# A helical minibinder against a tail assembly protein G domain

The target, a tail assembly protein G domain-containing protein from Vibrionaceae: MSYLKTKTLTIGDQSFTLSEFTALDRLRDLQYATQYPTLEKPASDASDAEKLEYGIKMETLTLDQVSHSIALSLAHTCQQIEDGSVDALQAMVKEQWPNRSVNEAYEALKALNMPAQVEPSDDKSDESSEAMTLEK

The starting binder, 66 residues long: QSRKEQIIEFLEEMLQRQLSRIEANHYFLRQLLGGRDDDEDRRQLQKEKEELKEFFAELLKILLKR

Computed backbone of the complex, before any changes:
């Protein structure tokens, strides 16, 4: 019996179930981030190539961190690969999931972990309607 | 979908991921460290978000020059 809240997503023709973080998952997620250096932001007068290179580095590190967070969650429930280790799941997310699926999964994981952060986006029409209401 | 629209969509997906990550990190650190003055932390988070948006606006200009 699991005490963790879950959310199931369909990616391609497979189902993946995310769970909220355990207390240990939160520590492991934080620890994973400490292995990456703080990137030095380019000067405002840096070349276009330097700014693009910084953007690529920043995106690479963020994909590593986001995919690791998703893998920690999947490790509680995943049945789609025989090696359910966090490393194997992270590799699957990074190498096999399109950007939109990574982003969707991360937003779902955030909703599981931070219920007070956003009004229920899964009741999406209500919140979207209020945003459009402000626009009317 | 035009090339310009494809570049905008790509950068918006990347920006969304960046904003989501820094928001989540801020939340988890607050939980772990027992909370602090929320106004200062929220202002710092908002500043970081604005800096990211400005940087991605620059990247968009660079990519659209071509």
């Amino acid at each position: 019996m699991s005490y963790l809240k879950t959310k199931t997503l369909t990616i391609g023709d497979q189902s993946f179930t995310l769970s909220e973080f355990t207390a240990l998952d939160r520590l492991r997620d934080l620890q994973y981030a400490t292995q990456y250096p703080t990137l030095e932001k380019p000067a405002s007068d840096a070349s276009d190539a330097e700014k693009l290179e910084y953007g690529i580095k920043m995106e690479t590190l963020t994909l590593d961190q986001v995919s690791h967070s998703i893998a920690l969650s999947l490790a509680h429930t995943c049945q789609q690969i025989e090696d359910g280790s966090v490393d194997a799941l992270q590799a699957m997310v990074k190498e096999q999931w399109p950007n939109r699926s990574v982003n969707e999964a991360y937003e779902a994981l955030k909703a599981l972990n931070m219920p007070a952060q956003v009004e229920p986006s899964d009741d999406k029409s209500d919140e979207s309607s209020e945003a459009m209401t402000l626009e009317k | 979908q035009s090339r310009k629209e494809q570049i905008i969509e790509f950068l918006e997906e990347m920006l969304q991921r960046q904003l989501s990550r820094i928001e989540a990190n801020h939340y988890f650190l607050r939980q772990l460290l027992g909370g602090r003055d929320d106004d200062e932390d929220r202002r710092q988070l908002q500043k970081e978000k604005e800096e990211l948006k400005e940087f991605f606006a620059e990247l968009l200009k660079i990519l659209l020059k071509r």

The site was largely helical. Helix 1 of the binder ran past the target's Glu59, Thr62 and Val66 and along the stretch from Asn99 to Met114. Helix 2 laid mostly nonpolar side chains against the target from Asp48 to Met58, with salt bridges near its far end.

All structures and outcomes here were computed, and none came from measurement. Each trial made one or more substitutions in the parent, meaning the best binder up to that point.

## 1. Leu64 to Glu

Leu64, at the end of binder helix 2, had no lasting contact with the target. Glutamate in its place was predicted to be neutral, and the parent was retained. The new residue also stayed clear of the interface, which probably explained the tolerance.

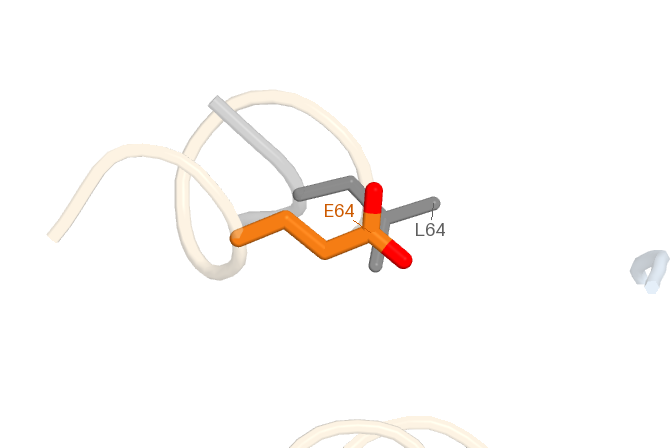
Leu64 to Glu, with no target residue near enough to draw; close-ups show the old side chain in gray, the new in orange and target residues in blue. Dashes in these pictures mark polar contacts in a single prediction; the discussion ignores those that don't recur across predictions.

## 2. Lys65 to Tyr

The binder's Lys65 formed a salt bridge with target Asp48. The tyrosine variant scored level with the parent and was set aside. Tyr65 found no steady partner, while binder Ala24 gained contact with target Tyr106. The peripheral ion pair appeared dispensable.

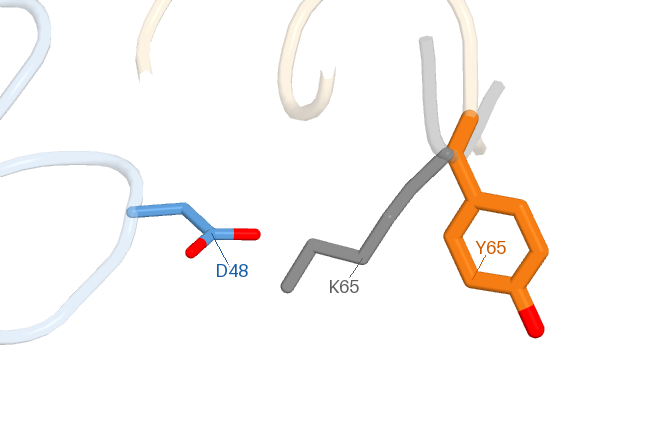
Lys65 to Tyr, beside target Asp48.

## 3. Arg17 to Leu

Arg17, in binder helix 1, lay against target Thr62, Val66, Val102 and Asn103 and hydrogen-bonded to Asn99 and Asn103. Leucine outperformed it in silico, and this variant became the parent.

In a shifted pose, Leu17 touched target Thr62, Val66 and Asn103, with a backbone hydrogen bond to the last. Binder Ala24 and Tyr27 also reached target Tyr106 and Pro115, respectively. A compact hydrocarbon probably suited this partly nonpolar surface better than a charged group that is costly to strip of water.

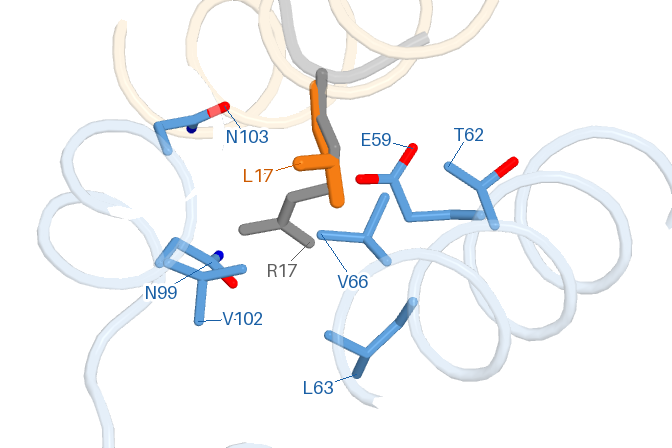
Arg17 to Leu, among target residues including Thr62, Val66, Asn99 and Asn103.

## 4. Phe28 to Trp

In the new parent, Phe28 of helix 1 rested on target Arg26 and Asn113. Enlarging it to tryptophan was expected neither to help nor to hurt, so the parent stood. The indole kept both partners and added target Met114, a contact that seemed to bring little.

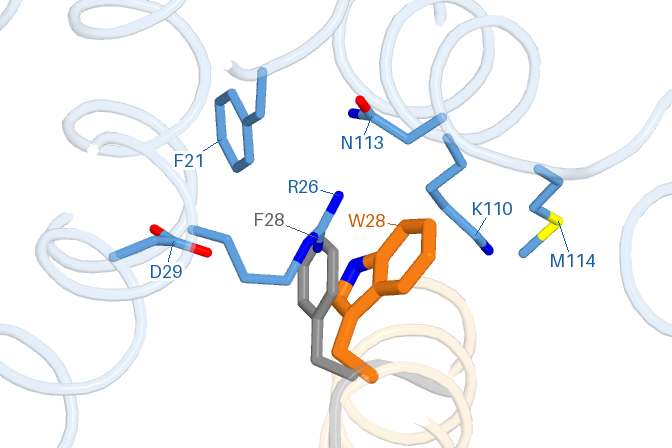
Phe28 to Trp, near target Arg26, Asn113 and Met114.

## 5. Glu23 to Ile

Glu23 of binder helix 1 paired with target Lys110 but also sat near the like charge of target Glu107. Isoleucine scored about the same and was not adopted. It packed against target Lys110 and Asp126. Losing an attraction and a repulsion together may have left the balance unchanged.

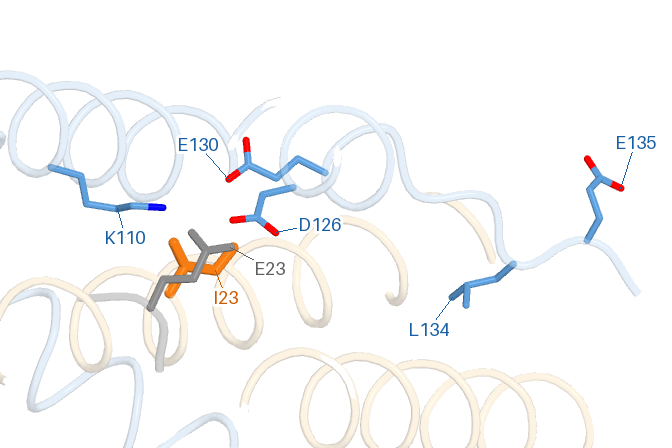
Glu23 to Ile, with target residues including Lys110 and Asp126.

## 6. Gln18 to Phe

Gln18 of binder helix 1 nestled against target Met58 and Thr62, hydrogen-bonding to Glu59, Thr62 and the backbone of Met58. Phenylalanine was predicted to be strongly deleterious and was rejected.

The ring touched the same residues but could supply none of those bonds. The pose moved, and contacts were lost on both binder helices. The amide had probably held the binder in register while satisfying polar groups that a phenyl ring could only cover.

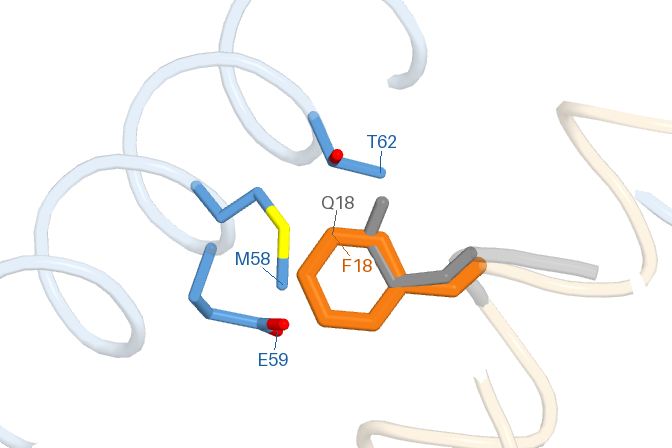
Gln18 to Phe, against target Met58, Glu59 and Thr62.

## 7. Arg21 to His, Phe28 to Trp and Glu50 to Gln

On binder helix 1, Arg21 touched target Thr62 and Val66 and hydrogen-bonded to Gln65, while Phe28 met target Arg26 and Asn113. Glu50, on helix 2, had no steady partner. The combination scored above the parent, and all three substitutions were carried forward.

His21 fitted among target Thr62, Gln65, Val66 and Tyr106, and binder Leu17 gained target Leu63. Trp28 kept the former ring's partners, and Gln50 remained free. Since Trp28 alone had been neutral, the compact histidine ring was a plausible source of the gain, but it was never tested separately.

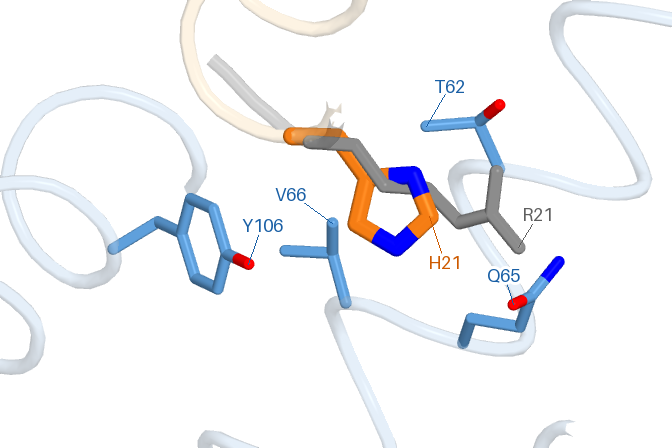
Arg21 to His, among target Thr62, Gln65, Val66 and Tyr106.

## 8. Ser20 to Trp, Leu59 to Tyr and Ile62 to His

Ser20 of binder helix 1 touched target Tyr106 and hydrogen-bonded to Glu107, with a backbone bond to Lys110. On helix 2, Leu59 covered target Lys51 and Leu52, and Ile62 met target Asp48 and Lys51. The variant scored far below the parent and was discarded.

Trp20 spread over target Asn103, Tyr106, Glu107 and Lys110 without the serine's hydrogen bonds, and the pose shifted. Tyr59 kept the leucine's partners, while His62 hydrogen-bonded to target Lys51. Crowding at position 20 was a reasonable suspect, though the three effects could not be separated.

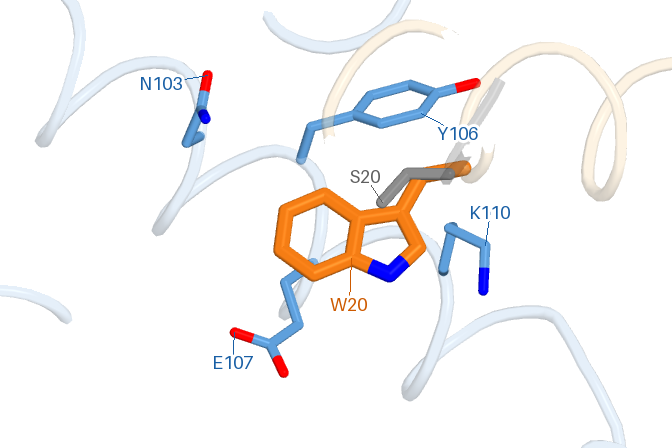
Ser20 to Trp, facing target Asn103, Tyr106, Glu107 and Lys110.

## 9. Glu58 to Leu

Glu58 of binder helix 2 lay along target Lys51 and formed a salt bridge with it. Leucine made no clear difference in silico, leaving the parent in place. It preserved the packing without the charge, suggesting that this ion pair contributed little overall.

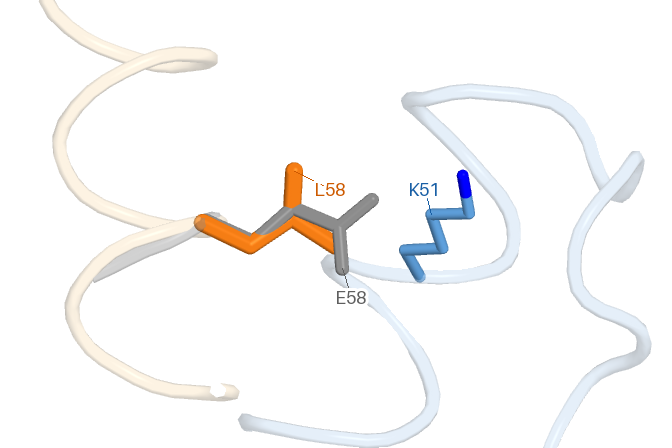
Glu58 to Leu, beside target Lys51.

## 10. Glu12 to Ser

Glu12 of binder helix 1 leaned on Met132 and Leu134 near the target's C-terminus. Serine was predicted to be neutral and was not kept. The shorter side chain only grazed those residues, so this packing was probably of minor value.

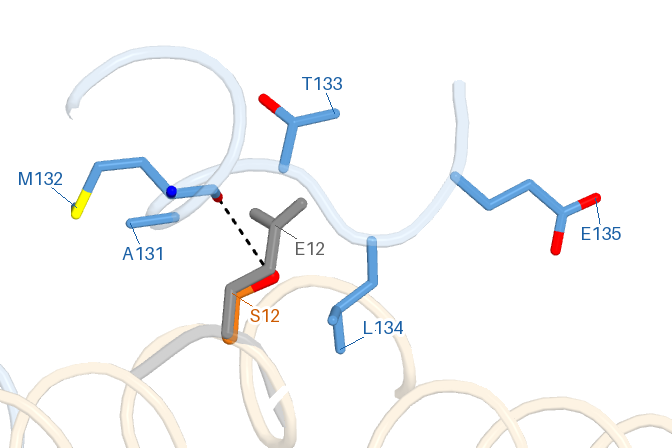
Glu12 to Ser, near target Ala131 through Glu135.

## 11. Leu59 to Met

Leu59 of binder helix 2 contacted target Lys51 and Leu52. With methionine there, the design scored on a par with the parent, which was retained. Met59 held on to target Leu52 and exchanged Lys51 for Gly55. A flexible nonpolar chain apparently served as well as a branched one.

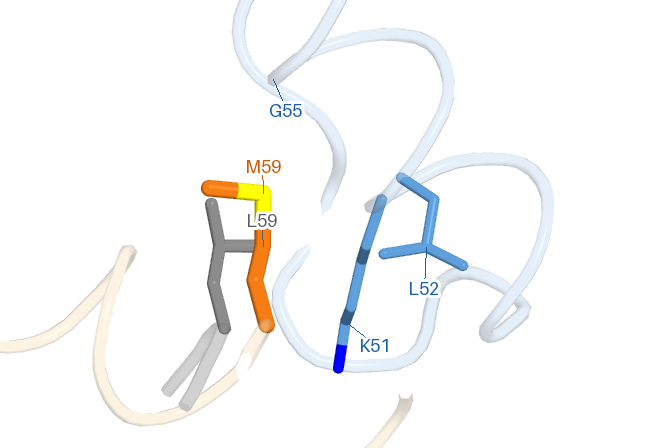
Leu59 to Met, over target Lys51, Leu52 and Gly55.

## 12. Leu15 to Pro, Leu17 to Tyr and Glu51 to Asp

On binder helix 1, Leu15 touched target Leu134, and Leu17 sat among target Thr62, Leu63, Val66 and Asn103. Glu51 of helix 2 merely brushed target Lys41. Together the substitutions were expected to hurt severely, and none was kept.

Pro15 and Asp51 made no steady contact. Tyr17 reached further and hydrogen-bonded to target Glu59, but the pose changed and binder Gln18 lost its packing against target Met58. Proline may have distorted the helix, or tyrosine may have been too bulky; the trial did not isolate either.

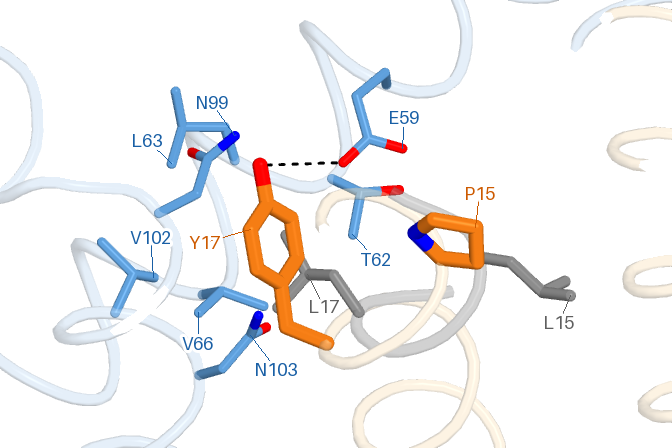
Leu17 to Tyr and Leu15 to Pro, with target residues including Glu59, Thr62, Val66 and Asn103.

## 13. Tyr27 to Ile, Phe56 to Ile and Ile62 to Arg

Tyr27 of binder helix 1 lay on target Met114 and Pro115. On helix 2, Phe56 touched target Met58, and Ile62 met target Asp48 and Lys51. This variant underperformed the parent in silico by a wide margin and was dropped.

Ile27 retained only target Met114, Ile56 lost contact, and Arg62 formed a salt bridge with target Asp48. In the altered pose, binder Phe55 also left target Gly55 and Met58. Loss of aromatic cover around that methionine was a likely contributor, although no single substitution could be blamed.

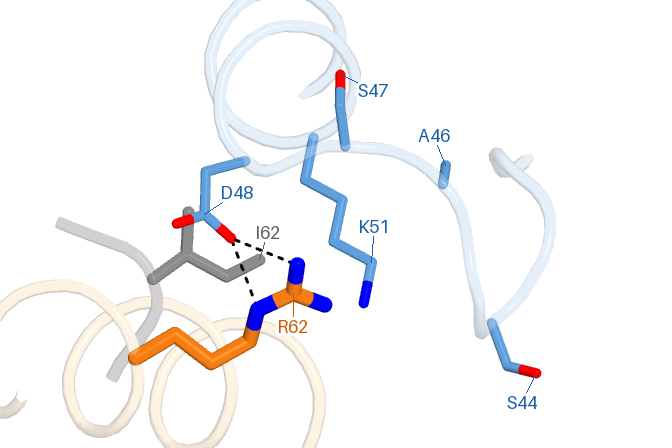
Ile62 to Arg, near target Asp48 and Lys51, with the old binder superimposed on the new pose.

## 14. Lys53 to Ile

Lys53 of binder helix 2 rested against target Glu130. Isoleucine scored much like the parent and did not displace it. Ile53 had no steady partner, the pose shifted, and binder Glu12 and Leu60 parted from target Leu134. The target's tail again seemed to matter little.

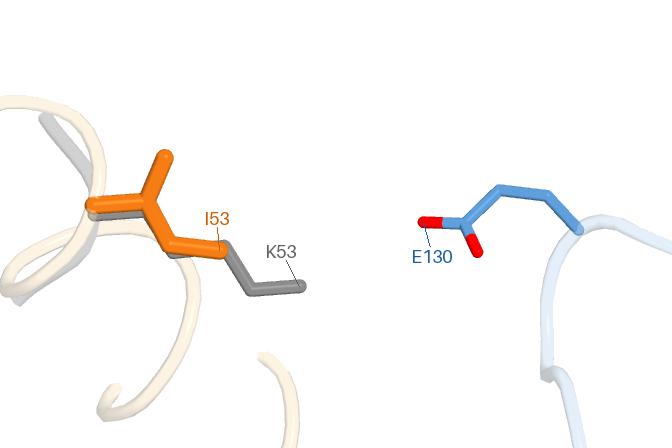
Lys53 to Ile, beside target Glu130.

## 15. Arg42 to Glu

Arg42 of binder helix 2 made only glancing contact with target Glu119. Reversing its charge was predicted to be neutral, and the parent remained. Glu42 did not engage the target, and was presumably too remote for repulsion to count.

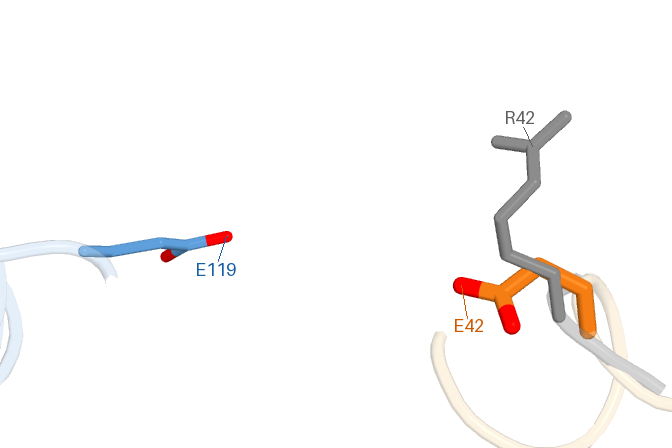
Arg42 to Glu, with target Glu119.

## 16. Phe10 to Leu, Lys53 to Tyr and Leu59 to Lys

Phe10 of binder helix 1 skimmed target Asn99. On helix 2, Lys53 touched target Glu130, and Leu59 covered target Lys51 and Leu52. The set scored below the parent and was not carried forward.

Neither Leu10 nor Tyr53 held a contact. Lys59 gave up the leucine's packing for a salt bridge with target Glu59, the pose moved, and binder Gln18 lost its hydrogen bond to the backbone of target Met58. A charge at this nonpolar position may have been responsible, but it was not tried alone.

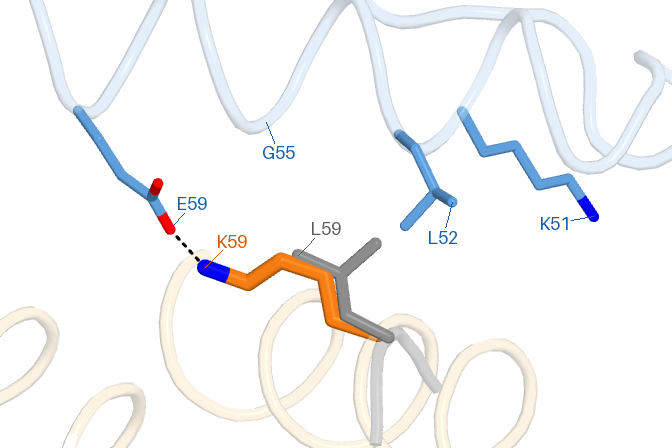
Leu59 to Lys, with target Lys51, Leu52, Gly55 and Glu59.

## 17. Lys53 to Arg

Binder Lys53, lying against target Glu130, was exchanged for another cation. Arginine was expected to have no real effect, and the parent was kept. Arg53 only brushed target Ala131, consistent with a position of little importance to the interface.

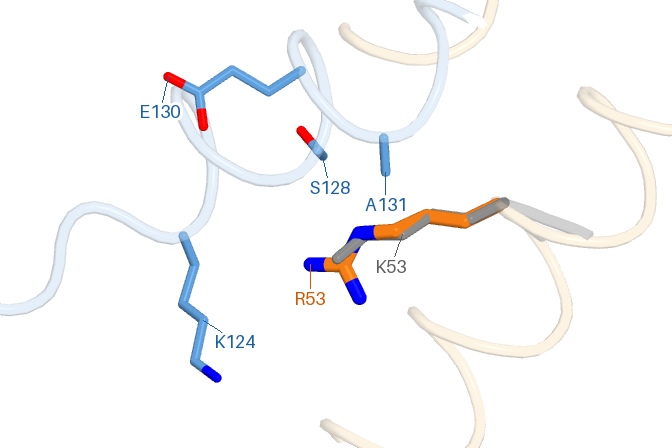
Lys53 to Arg, near target Lys124, Ser128, Glu130 and Ala131.

## The resulting design and the target's preferences

The best design overall: QSRKEQIIEFLEEMLQLQLSHIEANHYWLRQLLGGRDDDEDRRQLQKEKQELKEFFAELLKILLKR

It carried Arg17 to Leu, Arg21 to His, Phe28 to Trp and Glu50 to Gln. It outperformed the starting binder in silico, and its interface was predicted with confidence.

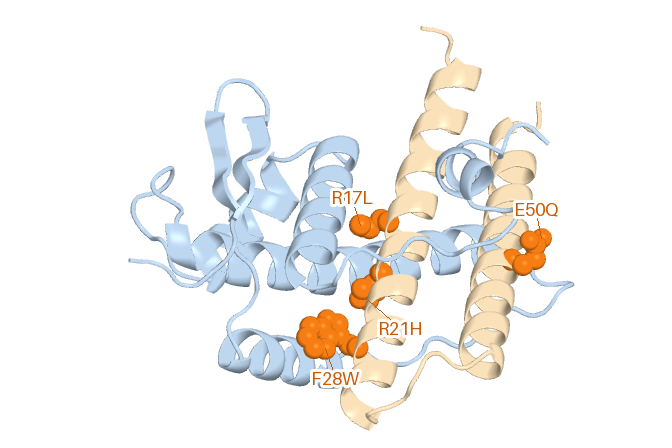
The final complex, with the target in pale blue, the binder in pale orange and side chains that differ from the start as orange spheres.

On binder helix 1, the predictions favored a close fit around target Thr62, Val66 and Tyr106: leucine at position 17 and a hydrogen-bonding glutamine at 18. Histidine at 21 and a small polar residue at 20 were also favored, though only on the evidence of combined substitutions. Similarly indirect evidence supported aromatic rings at binder positions 55 and 56 over target Met58, and at 27 beside target Met114 and Pro115. Binder position 59 accepted leucine or methionine against target Leu52.

Peripheral salt bridges and contacts with the target's tail could be given up individually at little predicted cost. The clearest thing to avoid was replacing the amide of binder Gln18 with a nonpolar ring. Designs with large aromatics at 17 or 20, proline within helix 1 or lysine at 59 were also disfavored, each in company with other substitutions.